Target, a bacterial plasmid stabilization system protein: MDIEFSRSAAKFLQSADRPTCERIKAGILGLMQQPPIGDIKVLQGWKPASCRLRIEKYRVVYSYLQRENGETYLYIRDIGARDGIYK

Starting antibody Fv: VH: EVQLVQSGAEVKKPGESLKISCKGSGYDLFFASIGWVRQMPGKGLEWMGVISVYNSKTRYSPSFQGQVTISADKSISTAYLQWSSLKASDTAMYYCARGPVITRDGDGTNEFDVWGKGTTVTVSS VL: QSVLTQPPSASGTPGQRVTISCSGSSSNIGSSNVYWYQQLPGTAPKLFIYRNNERASGVPDRFSGSKSGTSASLAISGLRSEDEADYYCAADDSSKKIMVFGTGTKVTVL

Predicted structure:
Amino acid sequence: MDIEFSRSAAKFLQSADRPTCERIKAGILGLMQQPPIGDIKVLQGWKPASCRLRIEKYRVVYSYLQRENGETYLYIRDIGARDGIYK
Amino acid sequence: EVQLVQSGAEVKKPGESLKISCKGSGYDLFFASIGWVRQMPGKGLEWMGVISVYNSKTRYSPSFQGQVTISADKSISTAYLQWSSLKASDTAMYYCARGPVITRDGDGTNEFDVWGKGTTVTVSS
Amino acid sequence: QSVLTQPPSASGTPGQRVTISCSGSSSNIGSSNVYWYQQLPGTAPKLFIYRNNERASGVPDRFSGSKSGTSASLAISGLRSEDEADYYCAADDSSKKIMVFGTGTKVTVL
């Protein structure tokens, strides 16, 4: 499964300290499992359909998206330390 | 504090094979891109190609497509540049450089914010 | 392969302003962000400017970048002896899906 990041999520990973990056990496790898592993919550009313992965005080907002050829990829919409990154 | 540690200088003869390495230190390169840049003696910088470490997807400059192989081992945070048969014209400095993770719009993929010190390759008969 | 065109050299005395041009096309500078790298003699390149005009961490504010149309510019105000280096612009080429470097400019402090 391919993974793609929003610009803001990519920027967060580039600026975060090493222990934070390692925890976020481990969490994201859990989302690539079948079934996905982690502290996951579906975000009601989001378009496209999105979920939140909680890693201690950090949140990863993500979606499984389809390419035109039907391939599923994991899209990381946002990464942040605040509850306000989702709704 | 992120460093890219490149393998040591190489002295080779035409026709020999070579594989040089670039290992991340202080940061896991798993979601990073690694670019390879050639600098011939007294010349400018040439982009050779880039690899996304986690899935080994590569893109090559047309000038280097089929001339070199770029690869990665995500389990040890390492990228490689490889020749099957060296030529004297391959004599150069070779840098690896870290780009950000791959984005949907591709912006910043080749924004090389960390560079290795380079590997000198000398190919002479 | 496409290349971004830079003057081969530029010079100034300490305290002067030096400007380096970088000329490209609609498929590279015209559609993509411009980066600038400094290469001190005998060392690896270092990212100085990204996203056209943003300074990388630790880069003095006397370095500034700009972009207009298919051209970009790096300015060094208050030139210092430690600024003597080679400077390269770079941009992705969106049509070929590759990166291109500029031809490089040697800055000399007189």

The site comprised the target's N-terminal strand (I3 to F5) and helical surfaces spanning R7 to Q14 and R18 to L29. Heavy-chain F30, F31 and V101 covered much of its hydrophobic surface, while heavy-chain D28 and D107 paired with target K25 and R7. Numbering is sequential along each chain. All structures and binding changes described here were computed, not measured.

The starting design was the first template, the running best on which replacements were made and against which they were judged. Heavy-chain G99L with R104G was predicted to weaken binding greatly. No reliable pose emerged. In CDR-H3, G99 had only grazed target Q14, whereas R104 had rested on target E4 and Y75 and shared a backbone hydrogen bond with F5. Glycine would remove that packing and might loosen the loop.

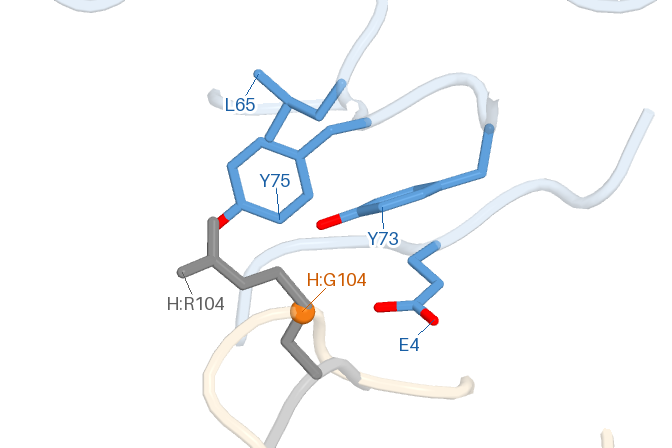
Heavy-chain R104G, with the old side chain in gray, the new residue in orange and target E4, L65, Y73 and Y75 in blue. Only one of the repeated predictions is pictured each time, with dashes for its possible hydrogen bonds; the text follows the consensus of the predictions, so the two can differ.

Combining heavy-chain D28F, T103L and D107Y was also predicted to weaken binding sharply. The pose was uncertain, but neither aromatic residue could reproduce the aspartates' salt bridges to target K25 and R7. Leucine additionally put more bulk where T103 had skimmed target F5, S6, R7 and A10.

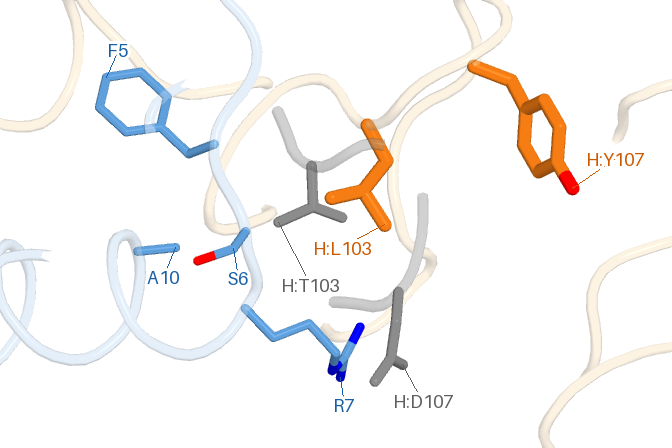
Heavy-chain T103L and D107Y with target F5, S6, R7 and A10.

A candidate carrying heavy-chain G26L and R104E was predicted to weaken binding. L26 made no lasting contact, and E104 only brushed target F5 and Y75, perhaps repelled by the target's own E4. The pose shifted: heavy-chain Y27 lost target L13 and C21, and D28 lost its salt bridge. New contacts, including a salt bridge from heavy-chain K74 to target D2, did not compensate.

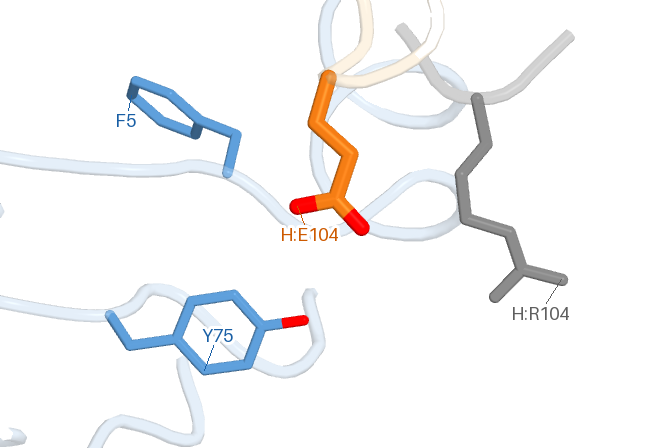
Heavy-chain R104E with target F5 and Y75, the template overlaid on the new pose.

Heavy-chain F30N with light-chain R51D was predicted to weaken binding severely. F30 had lain against target K25 and L29, a nonpolar contact poorly suited to asparagine. Light-chain R51 had sat near the like-charged target R7 and K11, so aspartate offered complementary charge but less reach for packing against R7. Without a dependable pose, the two effects could not be examined.

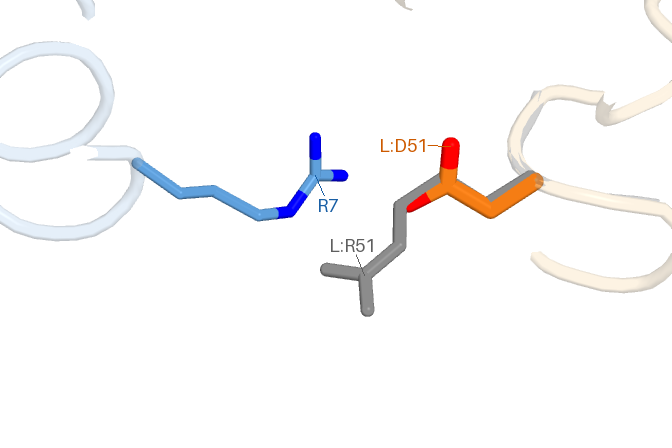
Light-chain R51D with target R7, the candidate overlaid on the template's pose.

Pairing heavy-chain G26L with light-chain R51Y left predicted binding essentially unchanged. L26, like glycine, only grazed target R18. Tyrosine removed the like-charge contacts and exchanged packing against target R7 for K11, while heavy-chain E111 gained a backbone hydrogen bond with target Q14. The template was retained. The tolerance of G26L here suggested that R104E had caused the earlier loss in that pairing.

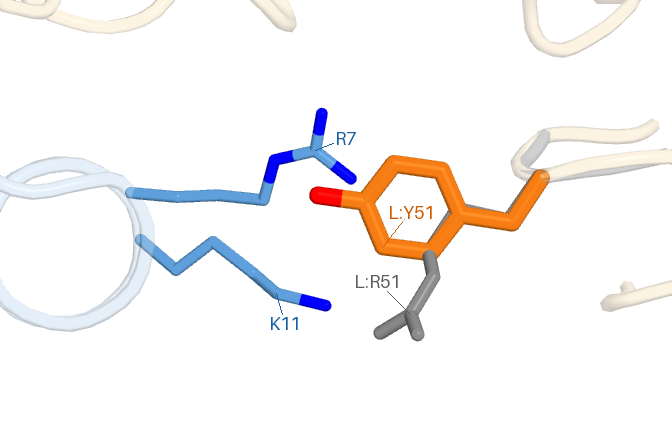
Light-chain R51Y with target R7 and K11, the template overlaid on the new pose.

The adjacent heavy-chain replacements V101W and I102M were predicted to weaken binding greatly. V101 had fitted against target F5 and A10, while I102 had no stable contact. Tryptophan may have been too large for the space occupied by valine, although no reliable pose was available to confirm this.

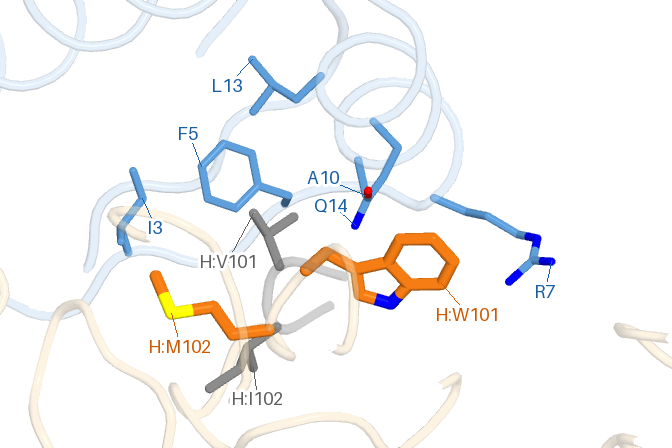
Heavy-chain V101W and I102M, placed in the template's pose, with target I3, F5, R7, A10, L13 and Q14.

With heavy-chain K57F and D107E, binding was again predicted to weaken sharply, and the pose was unresolved. K57 in CDR-H2 had made no persistent contact. Glutamate kept the charge with which D107 had engaged target R7, so its extra length may have mattered, but the contacts did not explain so large a loss.

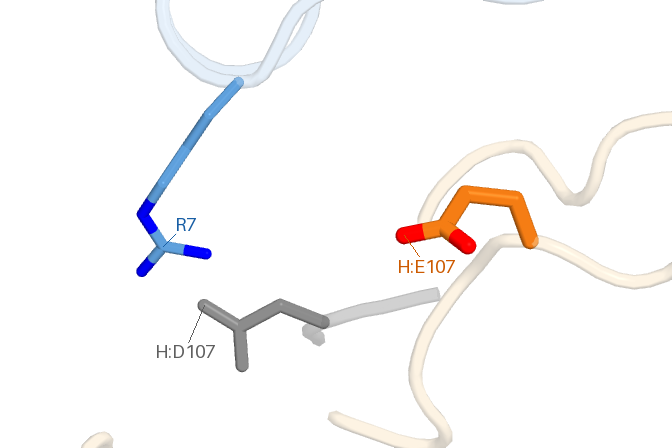
Heavy-chain D107E, placed in the template's pose, with target R7.

Heavy-chain G26V and F31V, together with light-chain R51K, were predicted to weaken binding severely. The complex could not be placed with confidence. F31 had nestled among target I3, F5, K25 and I28, a hydrophobic patch that valine would probably underfill. G26 had been peripheral and lysine preserved the light-chain charge, making F31V a plausible but unisolated cause.

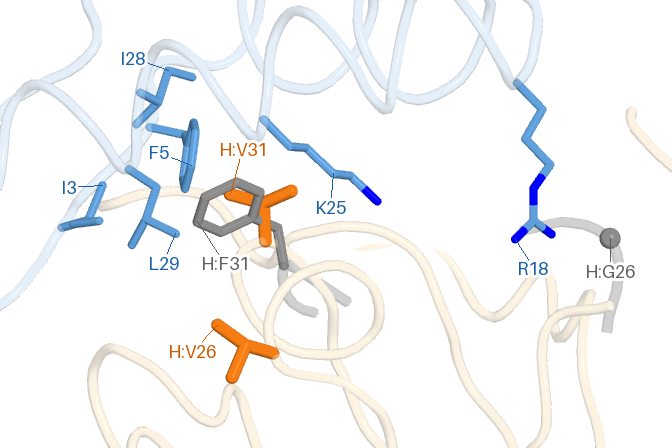
Heavy-chain F31V and G26V with target I3, F5, R18, K25, I28 and L29.

The candidate with heavy-chain N55Y and R104M was predicted to weaken binding greatly and gave no settled pose. N55 had not engaged the target consistently. Methionine kept a long side chain at position 104 but lacked arginine's positive charge, which may have suited the neighborhood of target E4 and Y75.

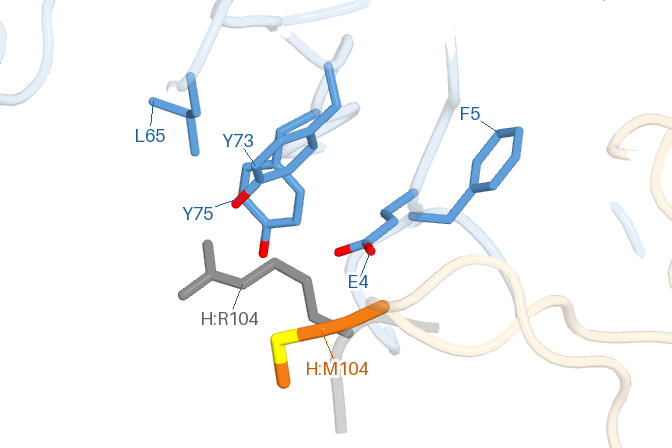
Heavy-chain R104M, placed in the template's pose, with target E4, F5, L65, Y73 and Y75.

Introducing heavy-chain D28S and Y54R was likewise predicted to weaken binding sharply. Serine could not maintain the salt bridge to target K25. Y54 had both leaned on target I3 and hydrogen-bonded to its backbone, a dual role that flexible, charged arginine might fill poorly. The new pose was too uncertain to interpret.

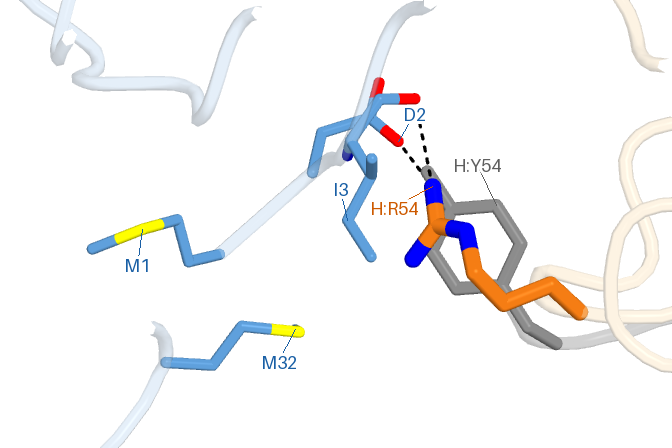
Heavy-chain Y54R with target M1, D2, I3 and M32.

Heavy-chain F30Y with V101P was predicted to strengthen binding. Tyrosine preserved the ring's contact with target K25 and L29. Proline kept valine's contacts with target F5 and A10 and also reached L13. Its compact ring may have fitted this nonpolar surface better while restraining CDR-H3. Both replacements entered the template.

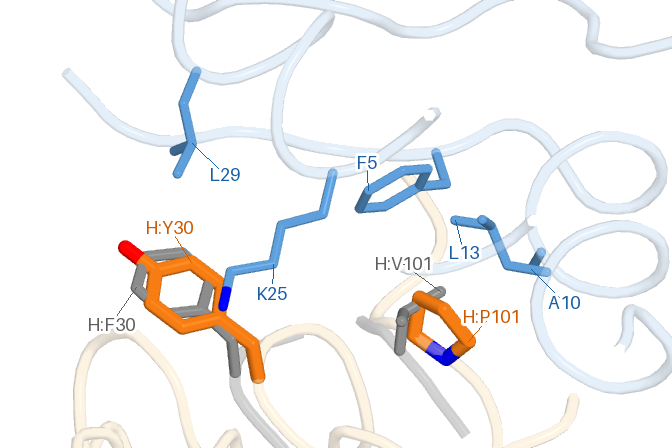
Heavy-chain V101P and F30Y with target F5, A10, L13, K25 and L29.

On this template, heavy-chain G99P, R104Y and E111I were predicted to weaken binding greatly, leaving no trustworthy pose. G99 and E111 had lightly touched target Q14. R104 had lain against target Y73 and Y75, with a backbone hydrogen bond to F5. Replacing a flexible glycine with proline and removing two charges may have reshaped CDR-H3.

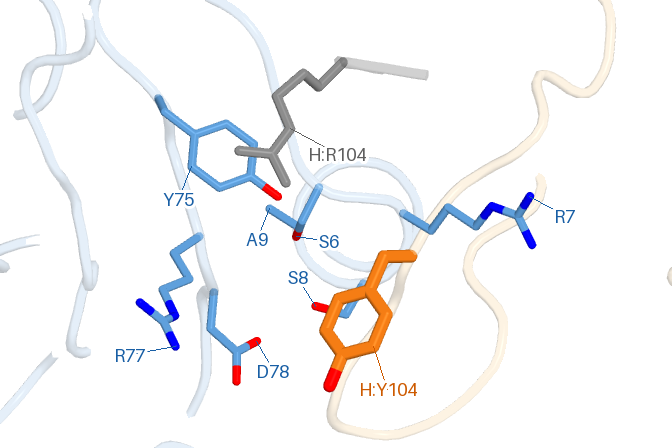
Heavy-chain R104Y, placed in the template's pose, with target S6 to A9, Y75, R77 and D78.

Heavy-chain R98S and D107N, combined with light-chain N33E, were predicted to weaken binding severely. S98 lost arginine's hydrogen bond to the target Q14 backbone, and N107 still touched target R7 but without a salt bridge. Heavy-chain Y27 also lost target L13 and C21. Light-chain E33 formed its own salt bridge to R7, which apparently could not offset these losses.

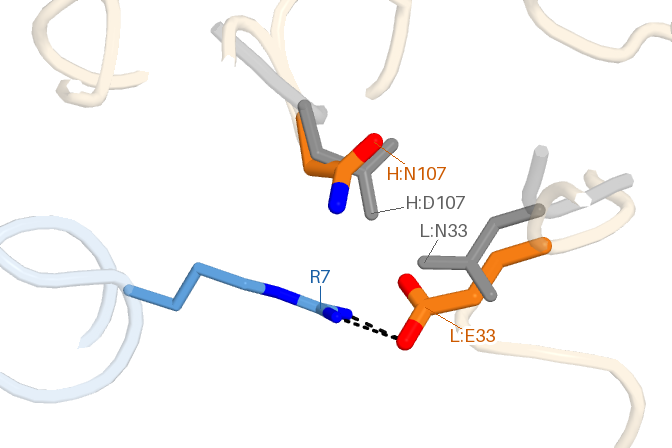
Heavy-chain D107N and light-chain N33E with target R7.

With heavy-chain A32F and I102H, binding was predicted to strengthen. Where alanine had made no stable contact, F32 reached target L13 and Q14, extending the aromatic face of CDR-H1 onto the helix. H102 retained the backbone hydrogen bond that I102 made with target F5 in this template and added packing against target E4. Heavy-chain R104 lost its backbone bond to F5, and heavy-chain K57 no longer lay near the like-charged target R67. This candidate became the template.

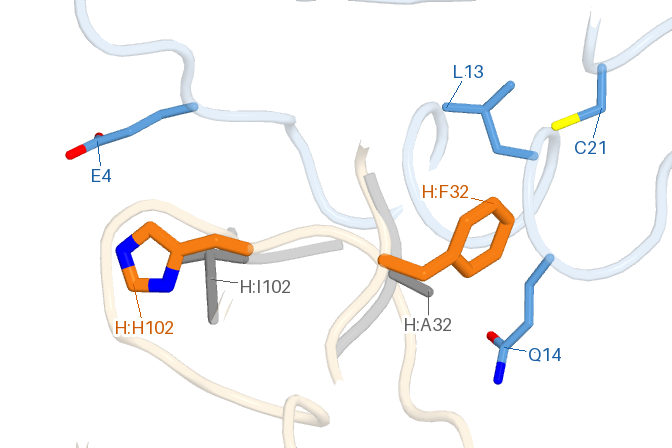
Heavy-chain I102H and A32F with target E4, L13, Q14 and C21.

The heavy-chain pair D28S and Y30G was predicted to weaken binding. S28 gave up both packing and the salt bridge with target K25, while G30 scarcely reached K25 and lost L29. Heavy-chain Y54 gained contact with target L29 and M32 but lost its hydrogen bond to I3. The smaller residues probably left this helix less well covered.

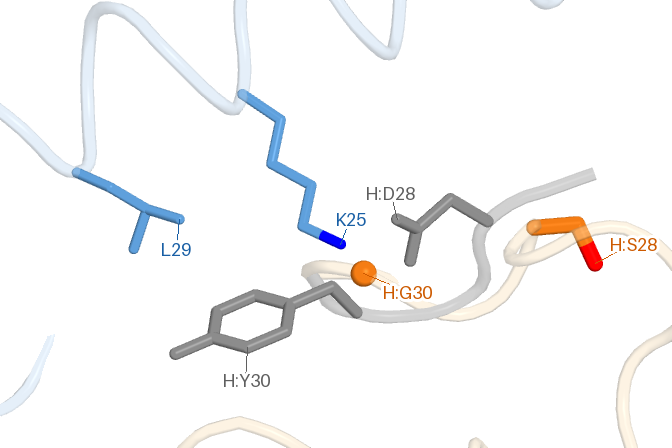
Heavy-chain D28S and Y30G with target K25 and L29.

Heavy-chain P100L, accompanied by light-chain K97R and I98V, was predicted to strengthen binding. Proline had packed only against target Q14, whereas the longer leucine spanned A10, K11 and Q14 along one helical face. Heavy-chain T103 settled against target F5, and heavy-chain E111 gained salt bridges to target R7 and K11. Neither light-chain position had a lasting target contact before or after, so P100L was the likeliest contributor, though it was not tested alone. All three replacements were carried forward.

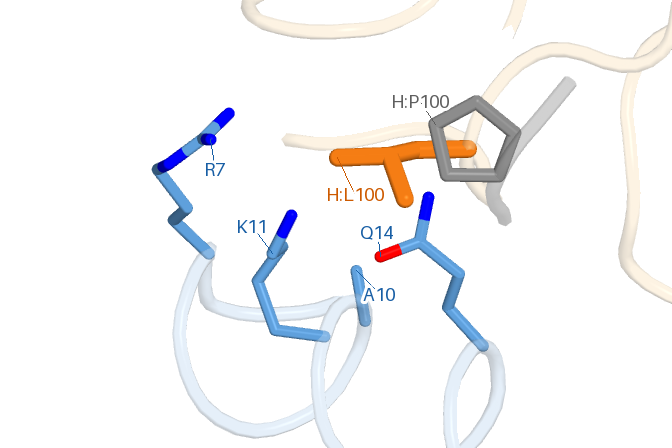
Heavy-chain P100L with target R7, A10, K11 and Q14.

The heavy-chain reversions Y30F and H102I were predicted to leave binding about the same. F30 still covered target K25 and L29, and I102 kept the backbone bond to target F5 while losing contact with E4. This suggested that V101P and A32F had supplied most of their respective gains, although the two reversions could have offset each other. The template was kept.

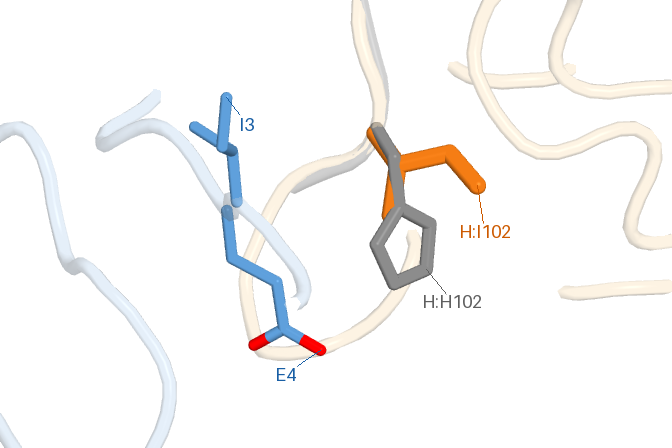
Heavy-chain H102I with target I3 and E4.

The best design carried heavy-chain F30Y, A32F, P100L, V101P and I102H with light-chain K97R and I98V. Together, these were predicted to strengthen binding greatly over the start, with a confidently modelled interface.

Final sequence: VH: EVQLVQSGAEVKKPGESLKISCKGSGYDLYFFSIGWVRQMPGKGLEWMGVISVYNSKTRYSPSFQGQVTISADKSISTAYLQWSSLKASDTAMYYCARGLPHTRDGDGTNEFDVWGKGTTVTVSS VL: QSVLTQPPSASGTPGQRVTISCSGSSSNIGSSNVYWYQQLPGTAPKLFIYRNNERASGVPDRFSGSKSGTSASLAISGLRSEDEADYYCAADDSSKRVMVFGTGTKVTVL

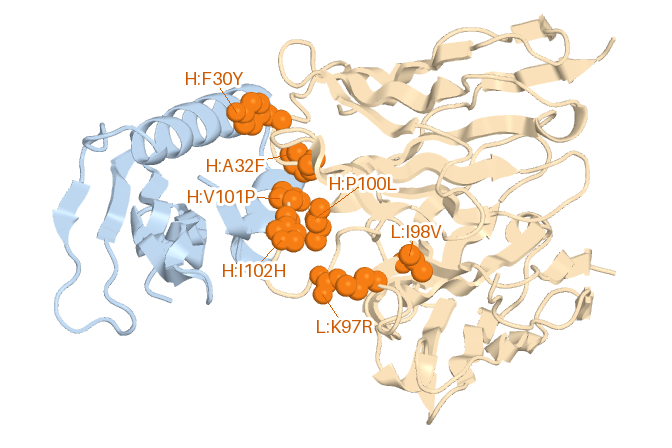
The final complex, with the target in pale blue, the binder in pale orange and side chains differing from the start as orange spheres.

Overall, the predictions favored a heavy-chain surface that covered the target's nonpolar strand and helix faces. In CDR-H1, this meant aromatic residues: Y27 against target R18 and C21 and bonded to the L13 and A16 backbone, phenylalanine or tyrosine at position 30 against K25 and L29, F31 among I3, F5 and I28, and F32 against L13 and Q14. In CDR-H3, it meant leucine at position 100 and compact proline at 101. The target strand's backbone was held at I3 by heavy-chain Y54 and at F5 by position 102, where histidine or isoleucine served.

Around this core, the predictions favored complementary charges: heavy-chain D28 for target K25, heavy-chain D107 and E111 for the basic patch at target R7 and K11, and heavy-chain K57 and R104 for target D2 and E4. They disfavored candidates that removed the rings at heavy-chain positions 30, 31 or 54, put tryptophan at 101, or replaced D28, G99, R104 or D107. Because replacements were always made in combination, these preferences for individual positions remained inferences.